Target, 50S ribosomal protein L7ae from an unclassified Eubacteriales bacterium: MLENKIYSMLSLCQRAGKLCSGSFTCEKAIKNGKCKVLIIAEDVTGNTKPDFENMCKYYKVPMYTFSSKEKLGKYIGKSERAVVGIMDNNFATKIEGMLKQV

Starting minibinder, 66 residues: PTLDELVELLDDDSPESRRRAFRMGKELFGLDDSEADMEATLARIRSAVRDRYEEGGEEAFERLAQ

The site spans target Ser21 and Gly22, a helical stretch bearing Ser23, Phe24, Thr25, Glu27, Lys28 and Lys31, Lys69 on another helix, and the loop from Ser79 to Ala82. Binder Val7, Val49, Tyr53 and Leu64 gather around target Phe24, while binder Asp11, Asp12 and Asp13 make polar contacts alongside.

Every structure and outcome here is a computed prediction, and no binding has been measured. Each mutant carries swaps in the binder and is compared with the template, the best design so far.

The binder with Asp11Arg and Leu64Asp is predicted to underperform the template by a wide margin. It cannot be placed reliably on the target. In the template, Asp11 on helix 1 hydrogen-bonds to the backbone of target Ser23, Phe24 and Thr25, and to the Thr25 side chain. Arginine is long and oppositely charged, while Asp64 replaces a helix 4 leucine resting on target Phe24 with a carboxylate. Either could be responsible.

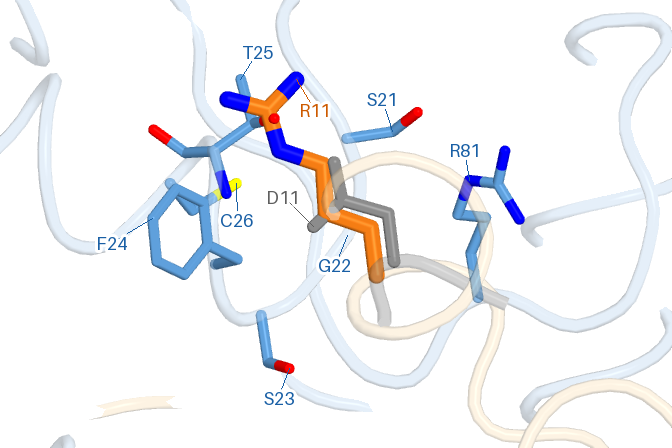
Asp11Arg laid onto the template's pose near target Ser23, Phe24 and Thr25, with the old side chain gray, the new one orange and target residues blue. Here and below, any dashes link polar atoms that lie close in one sampled model; the discussion ignores those that don't recur across predictions.

Asp11Ser with Val49Leu is likely very detrimental to binding. No dependable pose emerges. Serine is small and polar, but probably cannot replace a carboxylate that accepts several hydrogen bonds at once. Leu49 also adds bulk where helix 3 meets target Phe24, so the blame cannot be assigned.

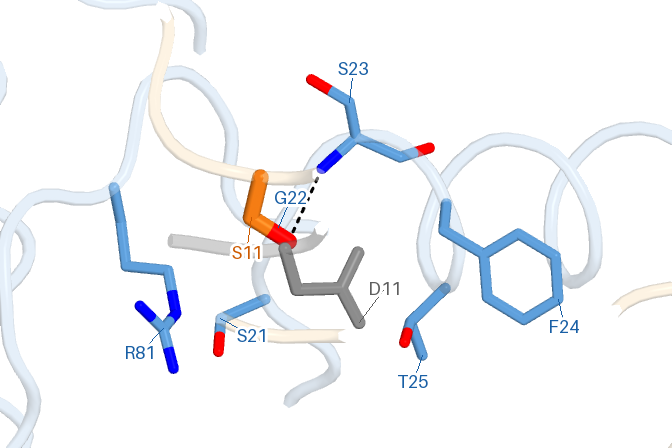
Asp11Ser beside target Ser23, Phe24, Thr25 and Arg81.

With Val7Leu and Asp12Leu, the predicted interaction suffers badly. The binder's position becomes uncertain. Leucine at loop position 12 has no polar group to keep the aspartate's hydrogen bond to target Ser79, and leucine at 7, on helix 1, may crowd target Phe24.

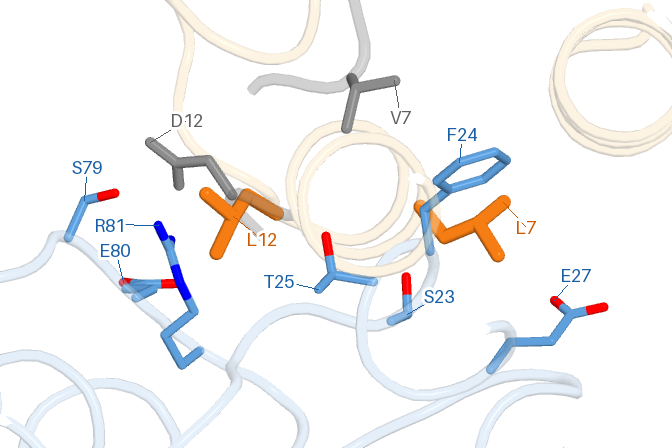
Asp12Leu and Val7Leu laid onto the template's pose near target Phe24 and Ser79.

The interface with Leu10Ile and Leu64Phe is likely worse than the template's. Leu10 on helix 1 only grazes target Ser23 and Phe24, while Leu64 lies against Phe24. Both swaps stay hydrophobic, so shape may be the difficulty, but the mutant's pose is too uncertain to tell.

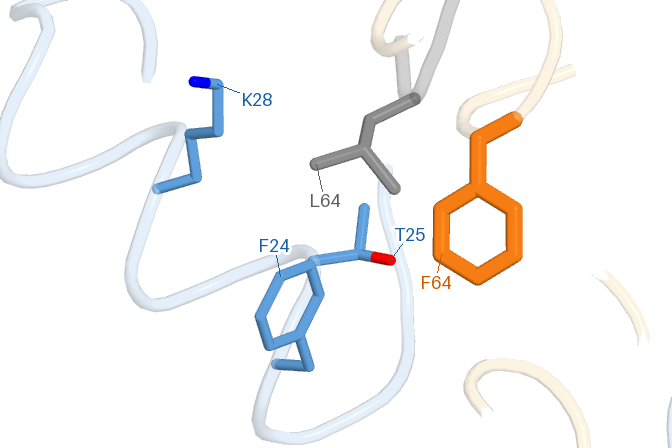
Leu64Phe beside target Phe24, Thr25 and Lys28.

The binder with Asp37Glu and Arg46Phe is predicted to outbind the template. Loop position 37 makes no lasting contact with either residue. On helix 3, Arg46 hardly reaches target Phe24, whereas Phe46 sits against both Ser23 and Phe24. A ring adding nonpolar surface beside the target's ring is the plausible cause, although it is not tested alone. This mutant becomes the template.

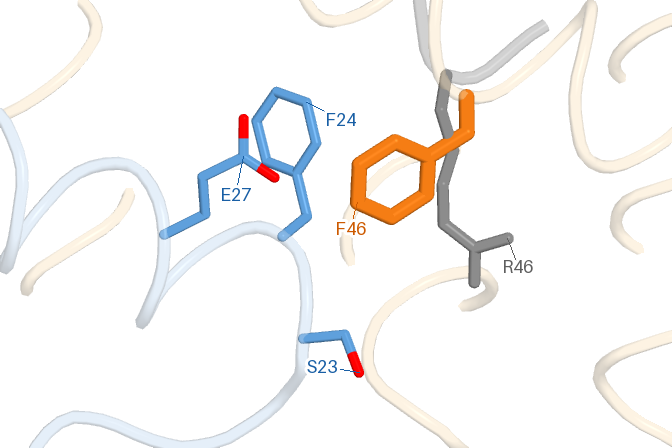
Arg46Phe beside target Ser23, Phe24 and Glu27.

Phe46Trp with Tyr53Gln is likely detrimental to binding. Trp46 keeps the contacts with target Ser23 and Phe24 and reaches Glu27. Further along helix 3, Gln53 trades the tyrosine's packing on Phe24 for a hydrogen bond to target Lys28. Among other shifts, binder Glu8 gains a salt bridge to target Arg81 and binder Asp13 loses its packing against target Glu80. The lost tyrosine or the bulkier indole may outweigh the additions.

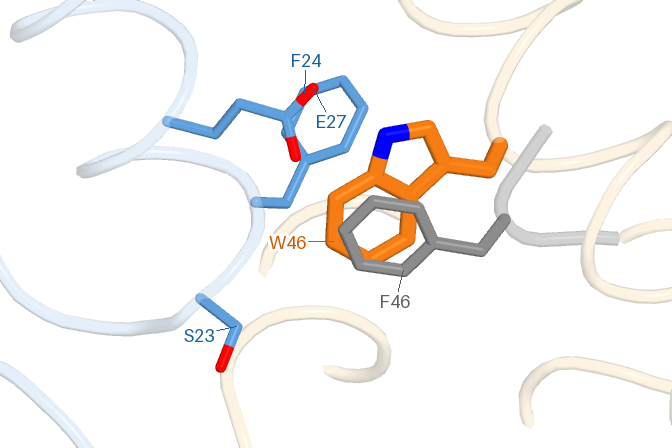
Phe46Trp beside target Ser23, Phe24 and Glu27.

With Asp13Glu and Glu62Phe, the predicted interaction is essentially unaffected. The longer Glu13 keeps the backbone hydrogen bond to target Glu80 and spreads onto Arg81 and Ala82, but loses the salt bridge to Lys69. On helix 4, Glu62 only brushes target Lys34, and Phe62 finds no steady partner. Gains and losses may cancel, and the template stays.

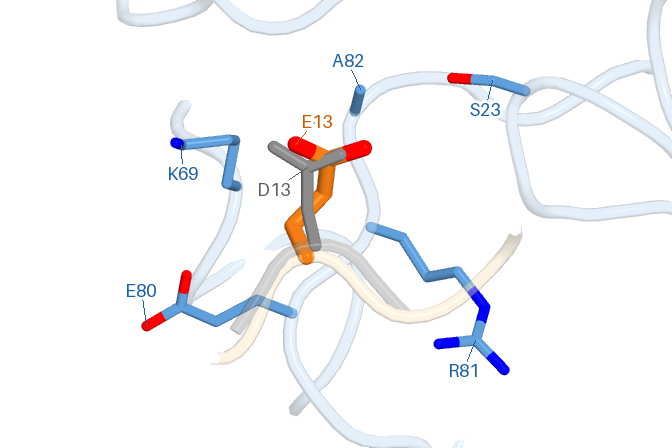
Asp13Glu beside target Lys69, Glu80, Arg81 and Ala82.

The interface with Arg50Gln and Glu62Thr is likely worse than the template's. Arg50 on helix 3 forms a salt bridge with target Glu27, though it also lies near the like charge of Lys31. Gln50 hydrogen-bonds to Glu27 and touches Phe24, while Thr62 stays clear of the target. Elsewhere, binder Glu58 pairs with target Lys34 and binder Asp13 loses packing on target Glu80. A neutral amide may be a poor substitute for the charge pair.

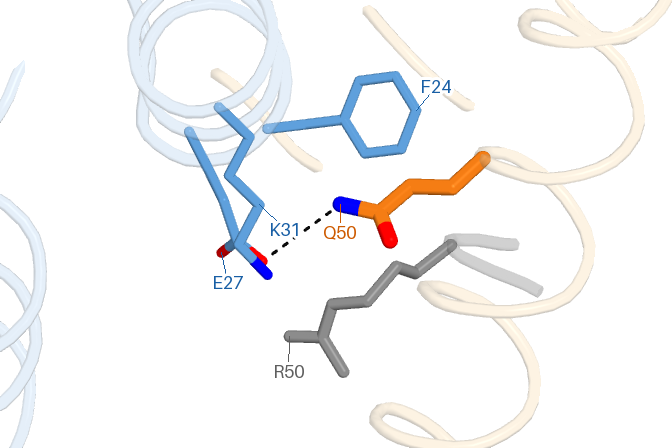
Arg50Gln beside target Phe24, Glu27 and Lys31.

The binder with Asp12Trp and Ala65Asn is predicted to fall far short of the template. It has no reliable placement. Ala65 on helix 4 makes no steady contact, so suspicion falls on position 12, where a large ring replaces the small hydrogen-bond partner of target Ser79.

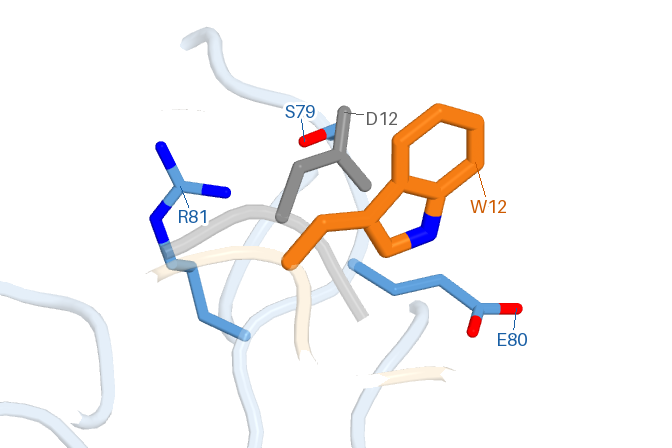
Asp12Trp beside target Ser79, Glu80 and Arg81.

Asp12Ser with Phe61Asp is likely very harmful to binding. Again the pose is unresolved. Serine may be too short to reach target Ser79 as aspartate does. Asp61 also removes a helix 4 ring that rests on target Lys28, Ala29, Asn32 and Lys34, so there are two plausible causes.

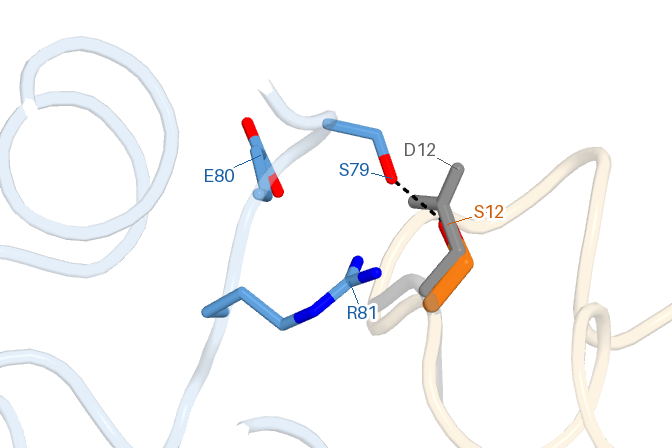
Asp12Ser beside target Ser79, Glu80 and Arg81.

With Asp13Glu and Ser17Ala, the predicted interaction benefits. Glu13 again gives up the salt bridge to target Lys69 while lying across Lys69, Glu80, Arg81 and Ala82. Position 17 on helix 2 has no steady contact before or after. Since Asp13Glu was neutral alongside Glu62Phe, the contacts do not explain the gain. Alanine may steady the helix, or Phe62 may have masked a benefit. Both swaps enter the template.

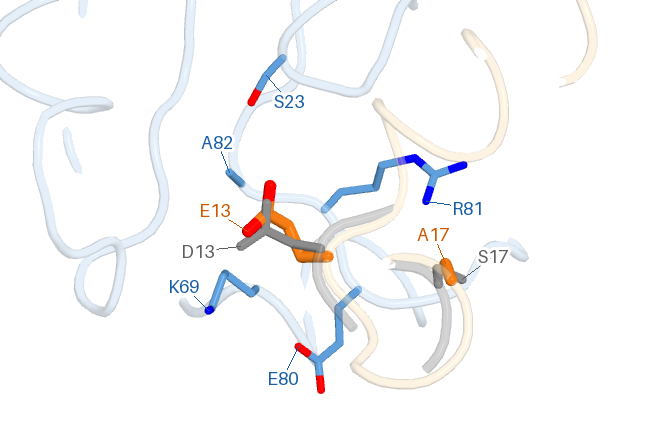
Asp13Glu and Ser17Ala, with target Lys69, Glu80, Arg81 and Ala82.

The interface with Phe46Tyr and Glu54Leu is likely far worse than the template's. Tyr46 keeps the ring's packing and adds hydrogen bonds to target Glu27 and the backbone of Ser23 and Phe24. Leu54 on helix 3 gives up a salt bridge to target Lys31 and leans on Phe24, Glu27 and Lys28. The lost charge pair, or the cost of taking a hydroxyl out of water, may outweigh these new contacts.

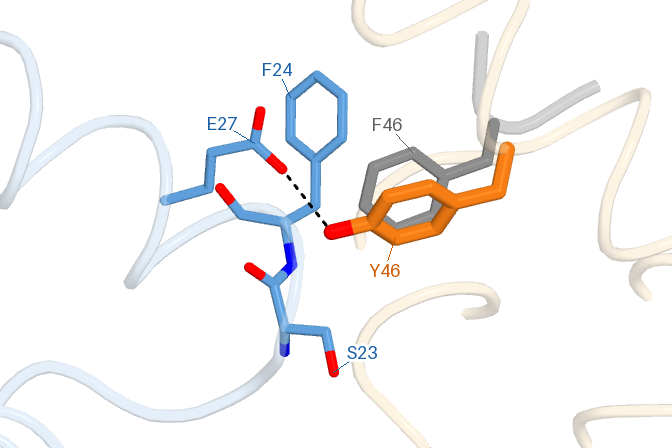
Phe46Tyr beside target Ser23, Phe24 and Glu27.

The binder with Glu5Arg and Val7Ala is predicted to outbind the template. Both lie on helix 1. Position 5 stays off the target, Ala7 still touches target Phe24, and binder Phe46 now reaches target Glu27 too. A smaller residue at 7 may let the binder settle more snugly, consistent with the poor Val7Leu mutant, though the charge reversal at 5 could also contribute. Both are carried forward.

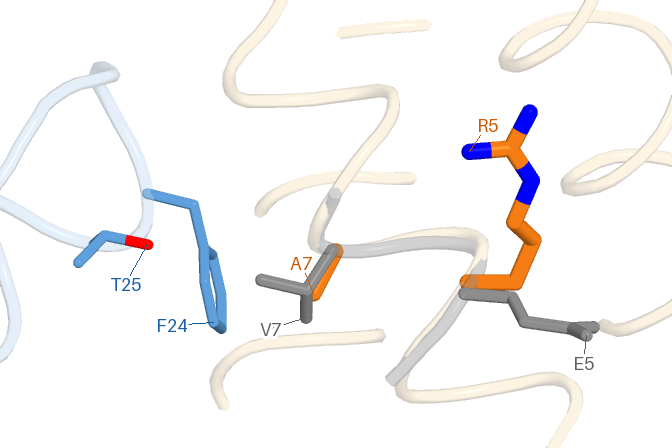
Val7Ala and Glu5Arg, with target Phe24 and Thr25.

Thr2Ser with Phe46Tyr is likely detrimental to binding. Position 2 on helix 1 makes no steady contact either way. Tyr46 hydrogen-bonds to target Glu27 and the Ser23 backbone while still resting on Ser23 and Phe24. Both tyrosine mutants fare poorly, suggesting that these bonds do not repay placing a hydroxyl here.

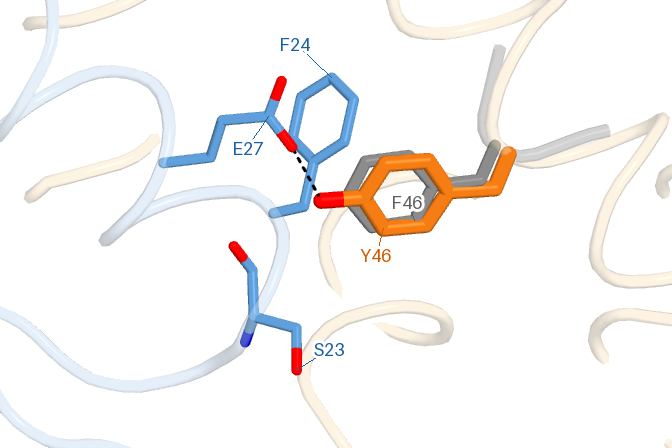
Phe46Tyr beside target Ser23, Phe24 and Glu27.

With Asp11Gln and Arg50Val, the predicted interaction suffers severely. No trustworthy pose is found. Glutamine is longer than aspartate and uncharged, probably a poor match for the exposed backbone NH groups at the start of the target's helix. Valine, meanwhile, cannot form the salt bridge to target Glu27.

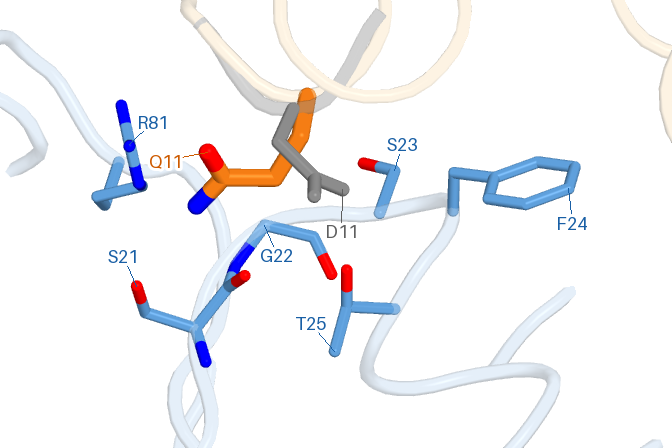
Asp11Gln laid onto the template's pose near target Ser23, Phe24 and Thr25.

The interface with Phe46Leu and Glu62Asp is likely much worse than the template's. Leu46 holds none of the phenylalanine's contacts with target Ser23, Phe24 and Glu27, while Asp62 gains a salt bridge to target Lys34. Hydrophobicity alone seems insufficient at 46, where the ring's reach and flat shape probably matter.

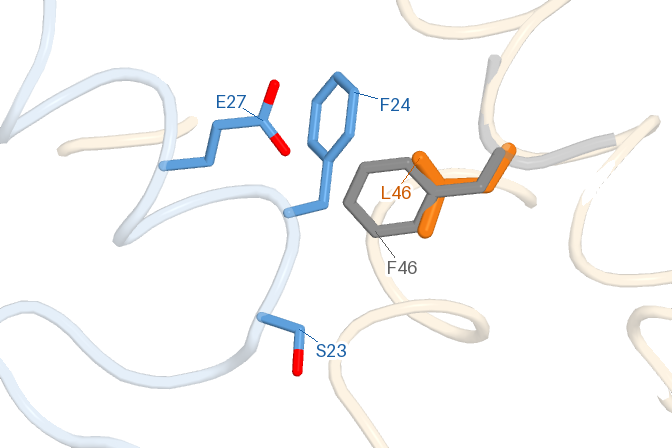
Phe46Leu beside target Ser23, Phe24 and Glu27.

The binder with Asp12Asn and Arg50Val is predicted to underperform the template greatly. Its placement is unreliable. Asparagine keeps the size of the residue facing target Ser79 but drops its charge, and valine again removes the partner of target Glu27. That loss could suffice, so this says little about asparagine itself.

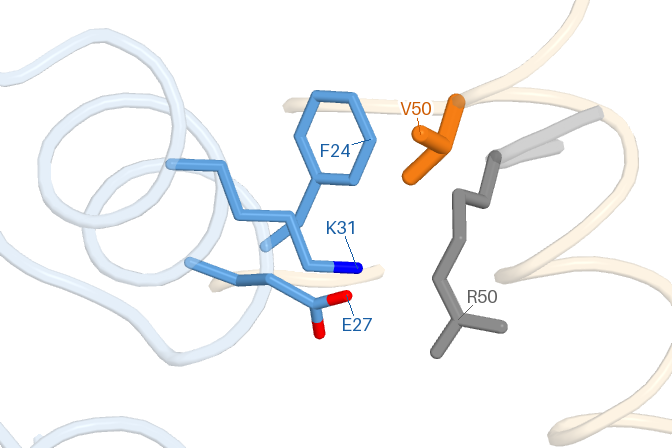
Arg50Val beside target Phe24, Glu27 and Lys31.

Asp11Val with Arg50Leu is likely very detrimental to binding. The binder finds no well-defined position. Neither nonpolar side chain can form hydrogen bonds, so two polar anchors go together: one on target Ser23 through Thr25, the other on Glu27.

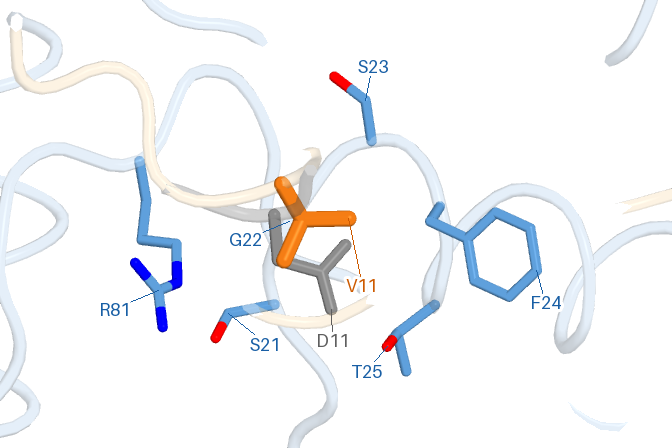
Asp11Val laid onto the template's pose near target Ser23, Phe24 and Thr25.

With Ser14Arg and Glu58His, the predicted interaction is about unchanged. Loop residue Ser14 only skims target Glu80, whereas Arg14 lies against Ser79 and Glu80 without forming a salt bridge. His58 on helix 4 loses a faint contact with target Lys28, and binder Leu10 comes onto target Phe24. These small shifts apparently count for little, and the template stays.

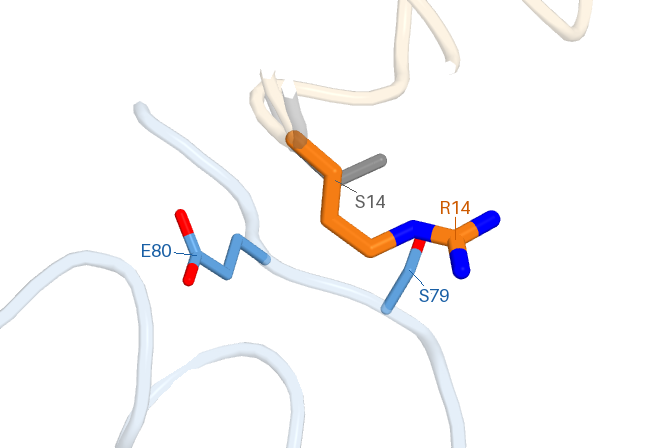
Ser14Arg beside target Ser79 and Glu80.

The best design carries Glu5Arg, Val7Ala, Asp13Glu, Ser17Ala, Asp37Glu and Arg46Phe. It is predicted to bind far better than the starting binder, with a confidently modelled interface.

Final sequence: PTLDRLAELLDDESPEARRRAFRMGKELFGLDDSEAEMEATLARIFSAVRDRYEEGGEEAFERLAQ

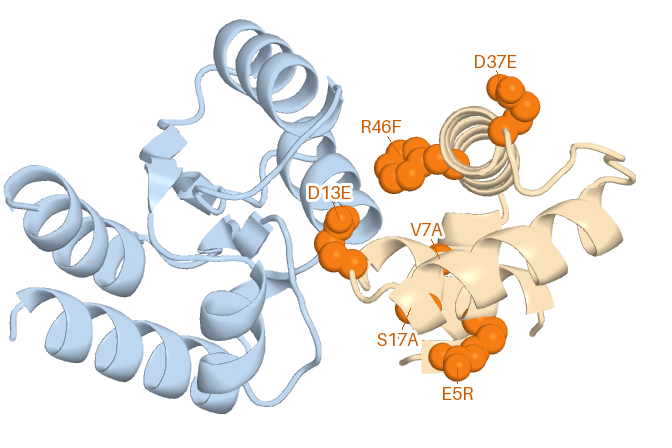
The final complex, with the target pale blue, the binder pale orange and side chains that differ from the start shown as orange spheres.

The predictions favor a close nonpolar surround for target Phe24, built from binder Ala7, Phe46, Val49 and Tyr53. Position 46 does best with phenylalanine, as mutants with tryptophan, tyrosine or leucine all fall behind. A small residue seems to suit position 7, and mutants enlarging 7 or 49, or replacing Tyr53 or Leu64, fare poorly.

Around that core, the predictions favor three polar anchors: binder Asp11 on the backbone of target Ser23 through Thr25, binder Asp12 on target Ser79, and binder Arg50 on target Glu27. Every mutant altering one of them loses ground, usually by a lot, even when the replacement is polar. Binder position 13 accepts aspartate or glutamate against the target loop at Glu80. Because all swaps come in pairs, each preference is an inference. The models argue against trading these anchors or the rings around Phe24 for new contacts, since added hydrogen bonds and salt bridges repeatedly appear in mutants predicted to bind less well.